User: What is the target, and where does the binder sit on it?

Expert: It is RimM, a ribosome maturation factor from Eubacteriales, possibly just one domain of it. The binder, a 64-residue minibinder, lays two helices across strands, loops and a short helical stretch near the target's C-terminus. Any effect on binding described here, like every structure, is computed rather than measured.

User: Here is the target: MKQPYLECGKIINLHGFRGAVKMESYCDSPSVLAHLGTLWLREKESYRPVKVRHASVFRQFVIAELEGVESEDAANRLRGVTVYAAREDLPLKEGAFFIADLIGTPVRHADTGEAIGTLTDVTTGATADLYTVTLAGGGQALIPAVPAFVVRTDPDDAIYIRPIPGLLGEEAEK

And the starting binder: MEELLLFERILEEHYKMLSEQYEEAKRAGAEYQAERVARKLRLIARMLERVRKAMRDVEAAMAR

Predicted structure:
């Protein structure tokens, strides 16, 4: 089941004395986080919206002024809090998948169906993304997300790969 | 061999990109992001070594 809210950042500190917060971005770039008009905070089993009055990118961070967070004390209470975005507010290229939807997908050998491991990370790149697979036997392997190595990606079933023999992480990752 | 070369090229591009991100995160004081990137860099470096060894083994086999 696809989650309606996706982790998109974390409040790591206060900024200034009027309640602004400094956030790390979990999005492809800080610009994605900075352009969201509404962020969501998880409260037990539900999500509470918080409107973003203003946000700007500073290096790897987003500095945001949040509605209702207008003092140092209010901002300090949010330190360490994960912020979420509504799925429909996040950009998605045609034919692409959200990384959060891919995480946890089983990885199988395309020819044999053999279980290889589980997708645990995706690193985006100019030529191709890299899939990090945590192997069933322990350790991690990298698989370039290109047709030469990834035959089919189906988050509702599995990611089917055709790895180069001997290059699936035979050693445990430290 | 073509698949190994493609793999190496992709790994090298990611390594270069992530190295730049690591330095930027360090300069910006984003220690959480810097550590995440550093871990990825170590994994890529190990995989590059294995890919390059595989290419050397193929070249040696072809020379025989």
């Amino acid at each position: 089941m696809k989650q309606p809210y996706l982790e998109c950042g974390k409040i790591i500190n206060l900024h200034g004395f009027r309640g602004a917060v400094k956030m790390e971005s979990y999005c492809d770039s800080p610009s994605v986080l900075a352009h969201l008009g509404t962020l969501w905070l998880r409260e037990k089993e539900s999500y509470r919206p918080v409107k973003v009055r203003h946000a700007s990118v500073f290096r790897q961070f987003v500095i945001a002024e949040l509605e209702g967070v207008e003092s140092e004390d209010a901002a300090n209470r949010l330190r360490g809090v994960t912020v979420y975005a509504a799925r429909e507010d996040l950009p998605l290229k045609e034919g692409a998948f959200f990384i959060a939807d891919l995480i946890g997908t089983p990885v199988r050998h395309a020819d044999t169906g053999e279980a290889i491991g589980t997708l645990t990370d995706v690193t985006t790149g100019a030529t191709a993304d890299l899939y990090t697979v945590t192997l069933a036997g322990g350790g991690q392997a990298l698989i370039p997300a290109v047709p030469a190595f990834v035959v089919r990606t189906d988050p509702d079933d599995a990611i089917y790969i055709r790895p180069i023999p001997g290059l699936l992480g035979e050693e445990a990752e430290k | 061999m073509e698949e190994l070369l493609l793999f190496e090229r992709i790994l090298e591009e990611h390594y270069k990109m992530l190295s730049e991100q690591y330095e930027e995160a360090k300069r910006a004081g984003a220690e959480y992001q810097a550590e995440r990137v550093a871990r990825k860099l170590r994994l890529i470096a190990r995989m590059l070594e294995r890919v390059r060894k595989a290419m050397r083994d193929v070249e040696a086999a072809m020379a025989r």

Take the binder mutations p.Leu11Arg/p.Arg36Tyr. Leu11, in the first helix, rests on target Leu130; Arg36, in the second, has no stable contact. Would they help or hurt?

Expert: Hurt badly, the predictions say. No reliable bound arrangement emerges. A charge against greasy target Leu130 is a plausible cause, though the mutations are not separated. The starting binder remains the working design.

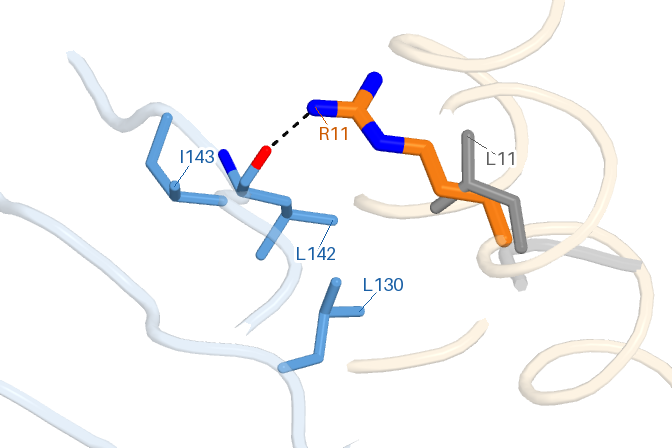
Binder p.Leu11Arg near target Leu130, Leu142 and Ile143, with the old side chain gray, the new one orange and target residues blue. Here and below, any dashes link polar atoms that lie close in one sampled model; the text counts only contacts that most of the models share.

User: His14 nestles against target Thr123, Thr124, Asp129 and Leu130 and hydrogen-bonds to Ala128's backbone. Lys40 forms a salt bridge with target Asp121. Does p.His14Lys/p.Lys40Pro undermine the interface?

Expert: Yes, predicted binding weakens. Lys14 bonds to the target backbone at Thr124 and Ala128 but gives up packing. Pro40 loses the salt bridge and probably strains its helix.

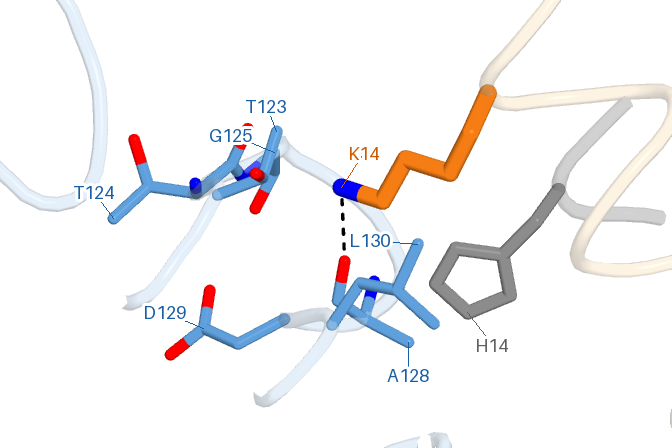
Binder p.His14Lys near target Thr124, Ala128 and Asp129.

User: Leu6 grazes target Val146, Ala148 and Phe149. Arg50 bonds to target Gly166's backbone and lies against Leu167. Would p.Leu6Thr/p.Arg50Glu bind less well?

Expert: No, about as well in the model. Thr6 makes no lasting contact and Glu50 only brushes target Leu167, so the original contacts seem dispensable.

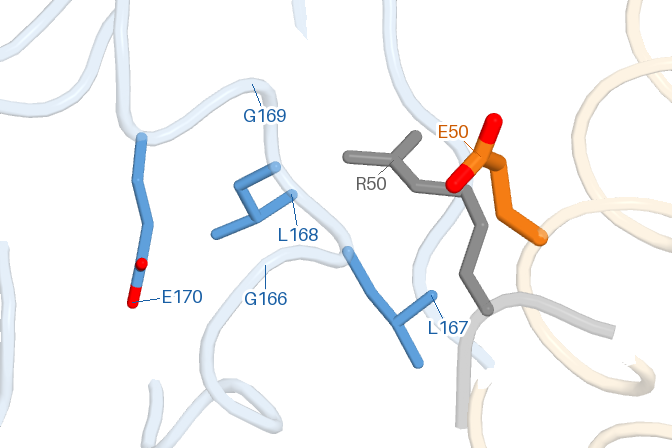
Binder p.Arg50Glu near target Gly166 and Leu167.

User: Is the binder improved by p.Glu3Gln/p.Glu24Ser? In the first helix, Glu3 leans on target Phe149, while Glu24 has no steady partner.

Expert: It appears not; predicted binding is about the same. Gln3 adds target Ile164 and Ser24 hydrogen-bonds to target Gln60, apparently too little to matter.

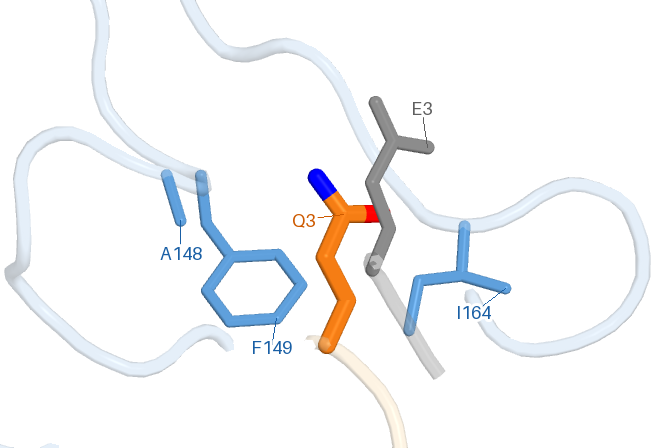
Binder p.Glu3Gln near target Phe149 and Ile164.

User: Tighter or looser after p.Glu3Arg/p.Met47Trp? Glu3 touches target Phe149; Met47, in the second helix, covers target Ala141 and Leu142.

Expert: Tighter, by prediction, and this candidate becomes the working design. Arg3 bonds to the target backbone at Ala148 and Arg162 while lying along Phe149 and Ile164. Trp47 extends its reach to target Leu167 and Leu168 and bonds to Gln140's backbone. Both larger side chains combine nonpolar surface with hydrogen-bond donors, so either could be responsible.

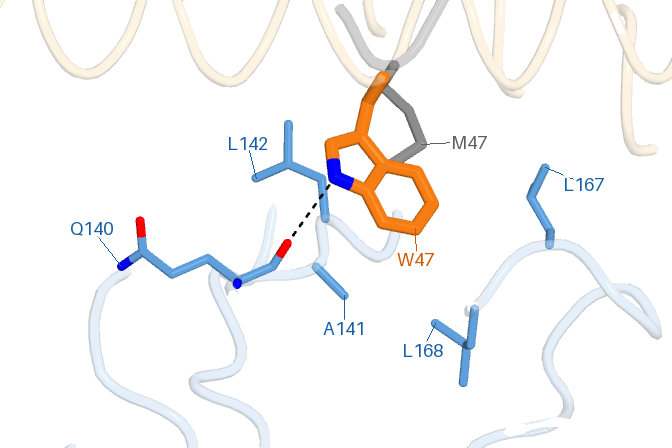
Binder p.Met47Trp near target Gln140, Leu142, Leu167 and Leu168.

User: Would p.Arg3Lys/p.His14Pro help or hurt? Arg3 holds those backbone bonds, and His14 the target loop around Ala128.

Expert: Hurt, in the model. Lys3 keeps the bonds, but Pro14 retains only target Leu130, and binder Lys40's salt bridge disappears. Proline, which disrupts helices and cannot donate a hydrogen bond, is the likelier cause.

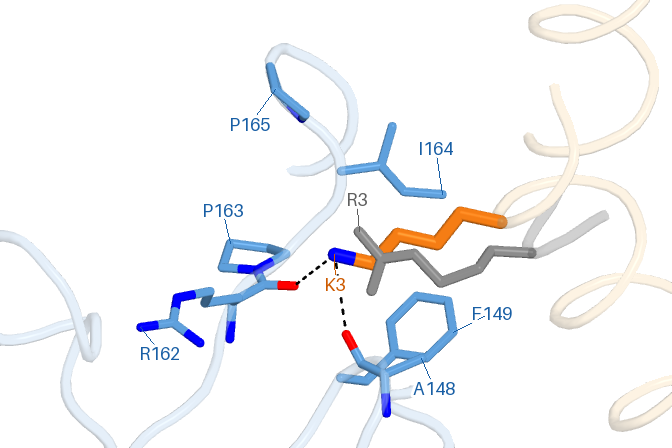
Binder p.Arg3Lys near target Ala148, Phe149 and Arg162.

User: Ile10 sits on target Ala128, Leu130 and Pro144, and Ile44 on target Leu130 and Leu142. Does p.Ile10Val/p.Ile44Leu undermine that?

Expert: No, it is predicted to keep pace. Val10 trades target Pro144 for Thr127, and Leu44 keeps Leu142. These similar side chains presumably cover the patch well enough.

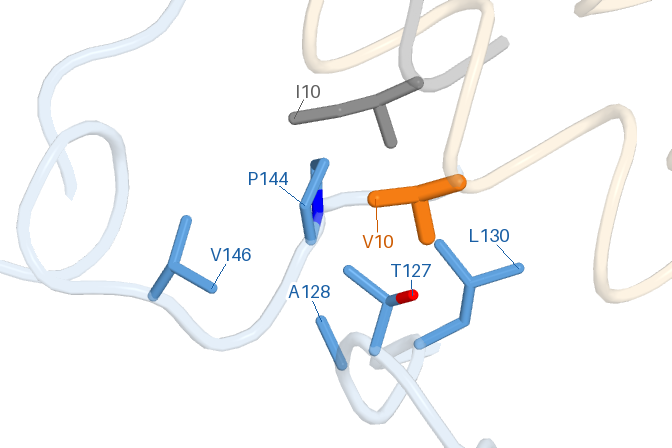
Binder p.Ile10Val near target Thr127, Ala128 and Leu130.

User: Would p.Leu4Ala/p.Leu43Thr bind less well? Leu4 contacts target Ile164; Leu43 contacts target Gln140 and Leu142.

Expert: Yes, less well, as computed. Ala4 hardly reaches target Ile164, Thr43 keeps only Leu142, and binder Ile44 and Trp47 also lose packing. The shorter side chains probably leave gaps.

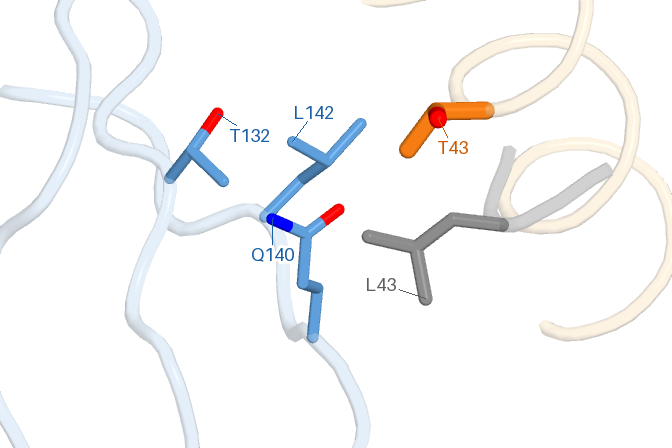
Binder p.Leu43Thr near target Thr132, Gln140 and Leu142.

User: Glu35 and Arg46, in the second helix, have no regular target partners. Does p.Glu35Arg/p.Arg46Glu improve the binder?

Expert: It appears not; the prediction hardly moves. Neither replacement engages the target, which probably explains why reversing the charges is tolerated.

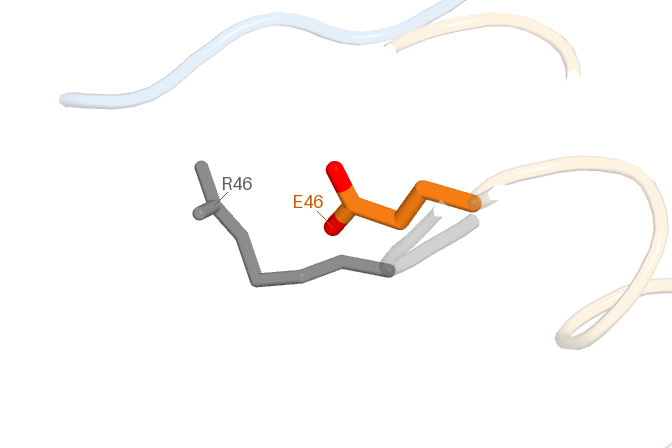
Binder p.Arg46Glu, with no target residue close enough to draw.

User: Phe7 lies among target Leu142, Pro144, Phe149 and Leu167, while Trp47 spans target Gln140 to Leu142 and reaches Leu167 and Leu168. Tighter or looser after p.Phe7Met/p.Trp47Met?

Expert: Looser, the model suggests. Met7 loses target Leu142 and Leu167; Met47 loses the backbone bond, Ala141 and Leu168. Flexible chains may fill this surface less well than rings.

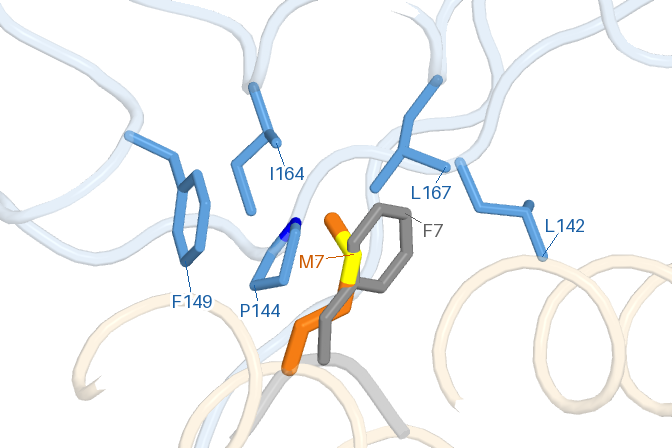
Binder p.Phe7Met near target Leu142, Pro144, Phe149 and Leu167.

User: Ile10 and Leu11 both press on target Leu130. Would p.Ile10Tyr/p.Leu11Glu help or hurt?

Expert: The prediction is that it hurts greatly. Tyr10 shifts toward target Val146 and Glu11 toward Leu142, both leaving Leu130. A bulky ring and a charge probably suit this nonpolar spot poorly.

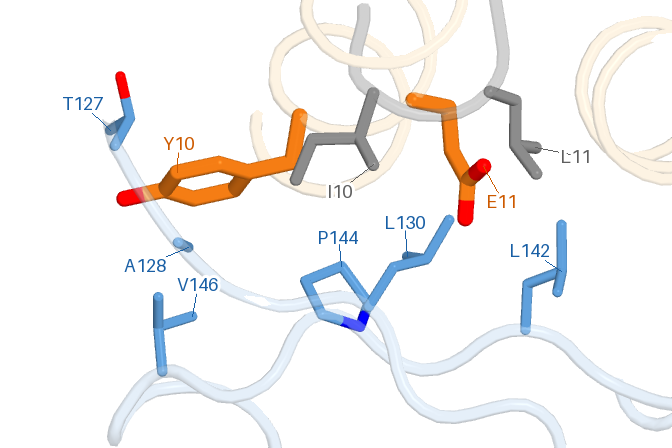
Binder p.Ile10Tyr/p.Leu11Glu near target Leu130, Leu142 and Val146.

User: Does p.Leu11Gln/p.Lys40Asn undermine the working design, where Leu11 meets target Leu130 and Lys40 pairs with target Asp121?

Expert: Yes, severely, by prediction. Gln11 merely skims target Leu142, and Asn40 cannot form the salt bridge. Positive, negative and neutral polar replacements for Leu11 all accompany large losses, suggesting it needs to be hydrophobic, although each comes with another mutation.

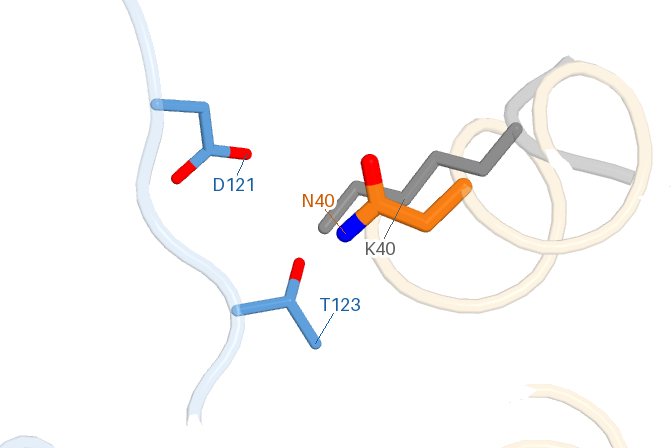
Binder p.Lys40Asn near target Asp121 and Thr123.

User: Arg3 bonds to the target backbone at Ala148 and Arg162, and Ile44 touches target Leu130 and Leu142. Would p.Arg3His/p.Ile44Lys bind less well?

Expert: No, computed binding is similar. His3 loses the bonds but keeps its packing. Lys44 lays its carbon chain on the same leucines and hydrogen-bonds to target Thr123. Either Arg3's bonds matter little or the new contacts compensate.

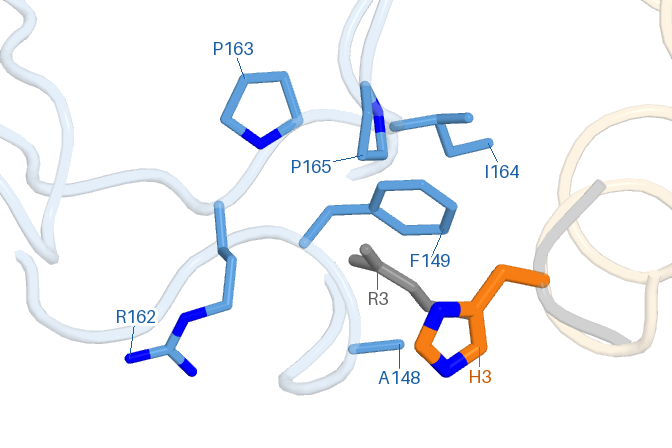
Binder p.Arg3His near target Ala148, Phe149 and Ile164.

User: Glu13 hydrogen-bonds to target Thr127, and Leu43 rests on target Gln140 and Leu142. Is p.Glu13Lys/p.Leu43Phe an improvement?

Expert: It appears not; predicted binding worsens. Lys13 loses the bond. Phe43 adds target Thr132, but binder Lys40's salt bridge and Trp47's backbone bond vanish, so the ring may displace its neighbours.

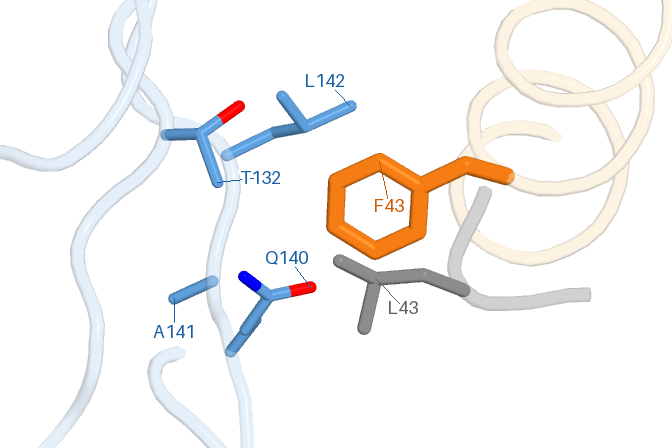
Binder p.Leu43Phe near target Thr132, Gln140 and Leu142.

User: Tighter or looser after p.Glu13Pro/p.Arg36Ile? Glu13 has that bond to target Thr127; Arg36 has no settled contact.

Expert: Looser, as modelled. Neither new residue holds the target, and binder Trp47 and Arg50 lose bonds to its backbone. The missing Thr127 bond and a proline-distorted helix could both contribute.

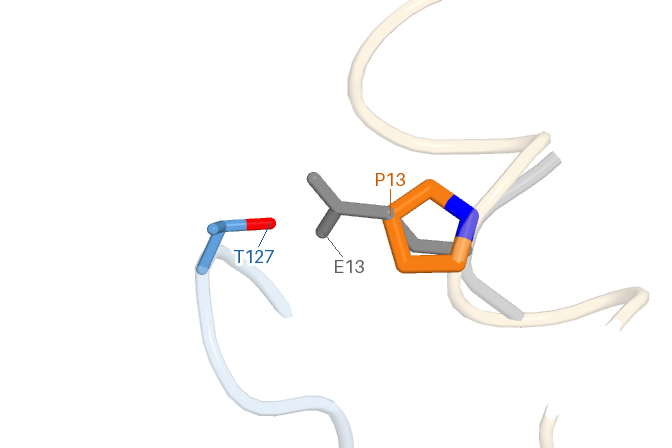
Binder p.Glu13Pro near target Thr127.

User: Would p.His14Val/p.Leu43Thr help or hurt? His14 grips the target loop around Ala128, and Leu43 touches target Gln140 and Leu142.

Expert: It is expected to hurt. Val14 keeps only target Leu130, and Thr43 only Leu142. Histidine's mix of packing and hydrogen bonding seems hard to replace, but Thr43 also appears in an earlier weakened candidate.

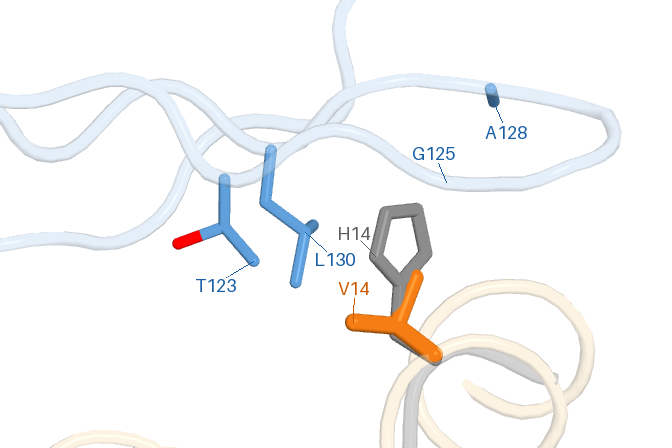
Binder p.His14Val near target Thr123, Ala128 and Leu130, with the old binder laid onto the new pose.

User: Met17 just brushes target Thr123 and Thr124, while Trp47 bonds to target Gln140 and covers Ala141, Leu142, Leu167 and Leu168. Does p.Met17Phe/p.Trp47Leu undermine the interface?

Expert: Yes, predicted binding falls sharply. Phe17 finds no lasting partner, and Leu47 keeps only target Leu142. As with methionine, the smaller residue at 47 probably cannot bridge strand and helix so fully, though Phe17 may share the blame.

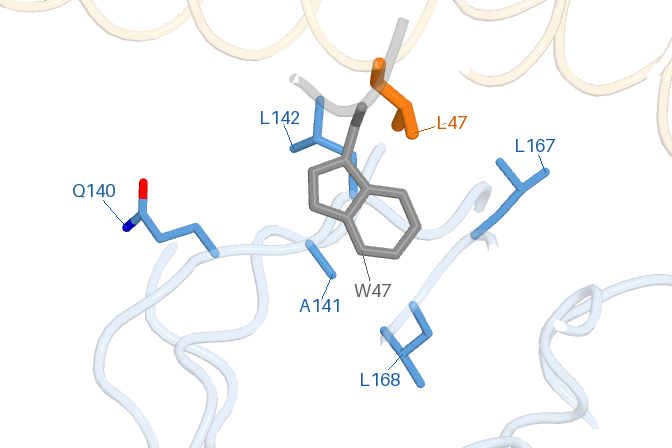
Binder p.Trp47Leu near target Gln140, Leu142, Leu167 and Leu168.

User: Would p.Phe7His/p.Arg36Glu bind less well? Phe7 contacts target Leu142, Pro144, Phe149 and Leu167; Arg36 has no fixed partner.

Expert: No, about as well, by prediction. His7 keeps target Pro144 and Phe149 and bonds to Leu142's backbone, while Glu36 stays unengaged. A flat ring with a new hydrogen bond can apparently stand in for phenylalanine.

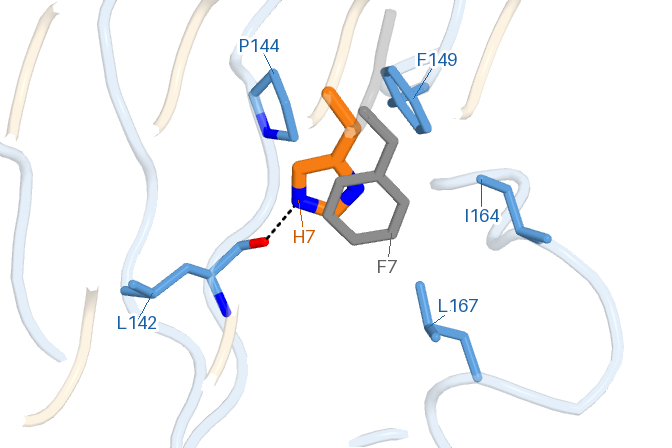
Binder p.Phe7His near target Leu142, Pro144 and Phe149.

User: Binder Glu24 and Gln33, near the turn between the helices, lack steady target contacts. Is the binder improved by p.Glu24Asp/p.Gln33Met?

Expert: It appears so: predicted binding strengthens, and this becomes the working design. Asp24 settles against target Arg59 and Gln60, and Met33 against target Glu24 and Phe61. Binder Arg36 gains a salt bridge to target Glu24, although binder Arg27 lies near the like-charged target Arg59. The gain probably comes from engaging an additional patch, but neither mutation can be credited alone.

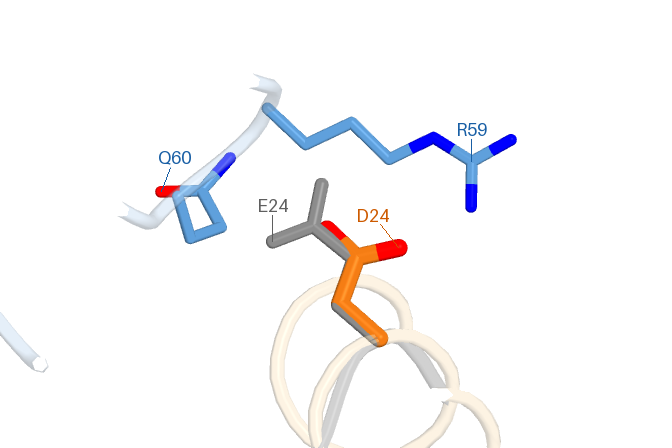
Binder p.Glu24Asp near target Arg59 and Gln60, with the old binder laid onto the new pose.

User: Which design is best overall?

Expert: That one, carrying p.Glu3Arg/p.Glu24Asp/p.Gln33Met/p.Met47Trp. Its interface is confidently modelled, and its predicted binding is far better than the starting binder's.

Its sequence is: MERLLLFERILEEHYKMLSEQYEDAKRAGAEYMAERVARKLRLIARWLERVRKAMRDVEAAMAR

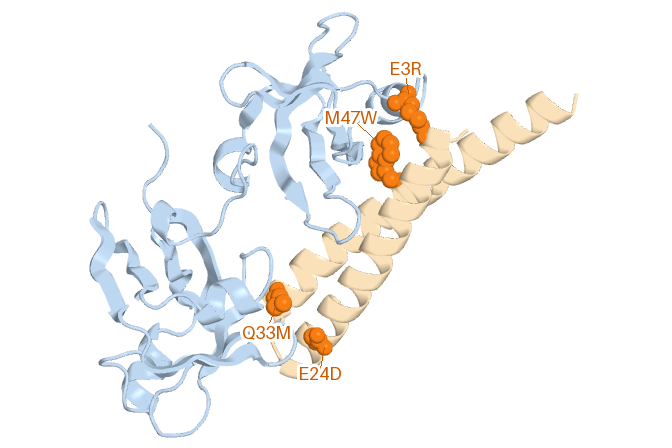
The final complex, with the target pale blue, the binder pale orange and side chains that differ from the start as orange spheres.

User: What does this target want from a binder?

Expert: Since the mutations come in pairs, each preference is an inference. The predictions favor nonpolar cover for target Leu130 and Leu142, especially from binder Leu11, supported by a modest aliphatic residue at 10 and leucine at 43. They favor tryptophan at 47, reaching from the target strand to Leu167, and a ring at 7 against target Pro144 and Phe149.

Around that core, they favor binder His14 at the target's Ala128 loop, Glu13 bonding to target Thr127 and Lys40 pairing with target Asp121. Binder Asp24 with Met33 extends the interface to the target's Arg59 to Phe61 stretch. Binder positions 3 and 44 accept several side chains that preserve packing, while 6, 35, 46 and 50 look tolerant.

The predictions argue against polar or charged residues at binder position 11, smaller ones at 47, shrinking or enlarging Leu43, and proline within either helix.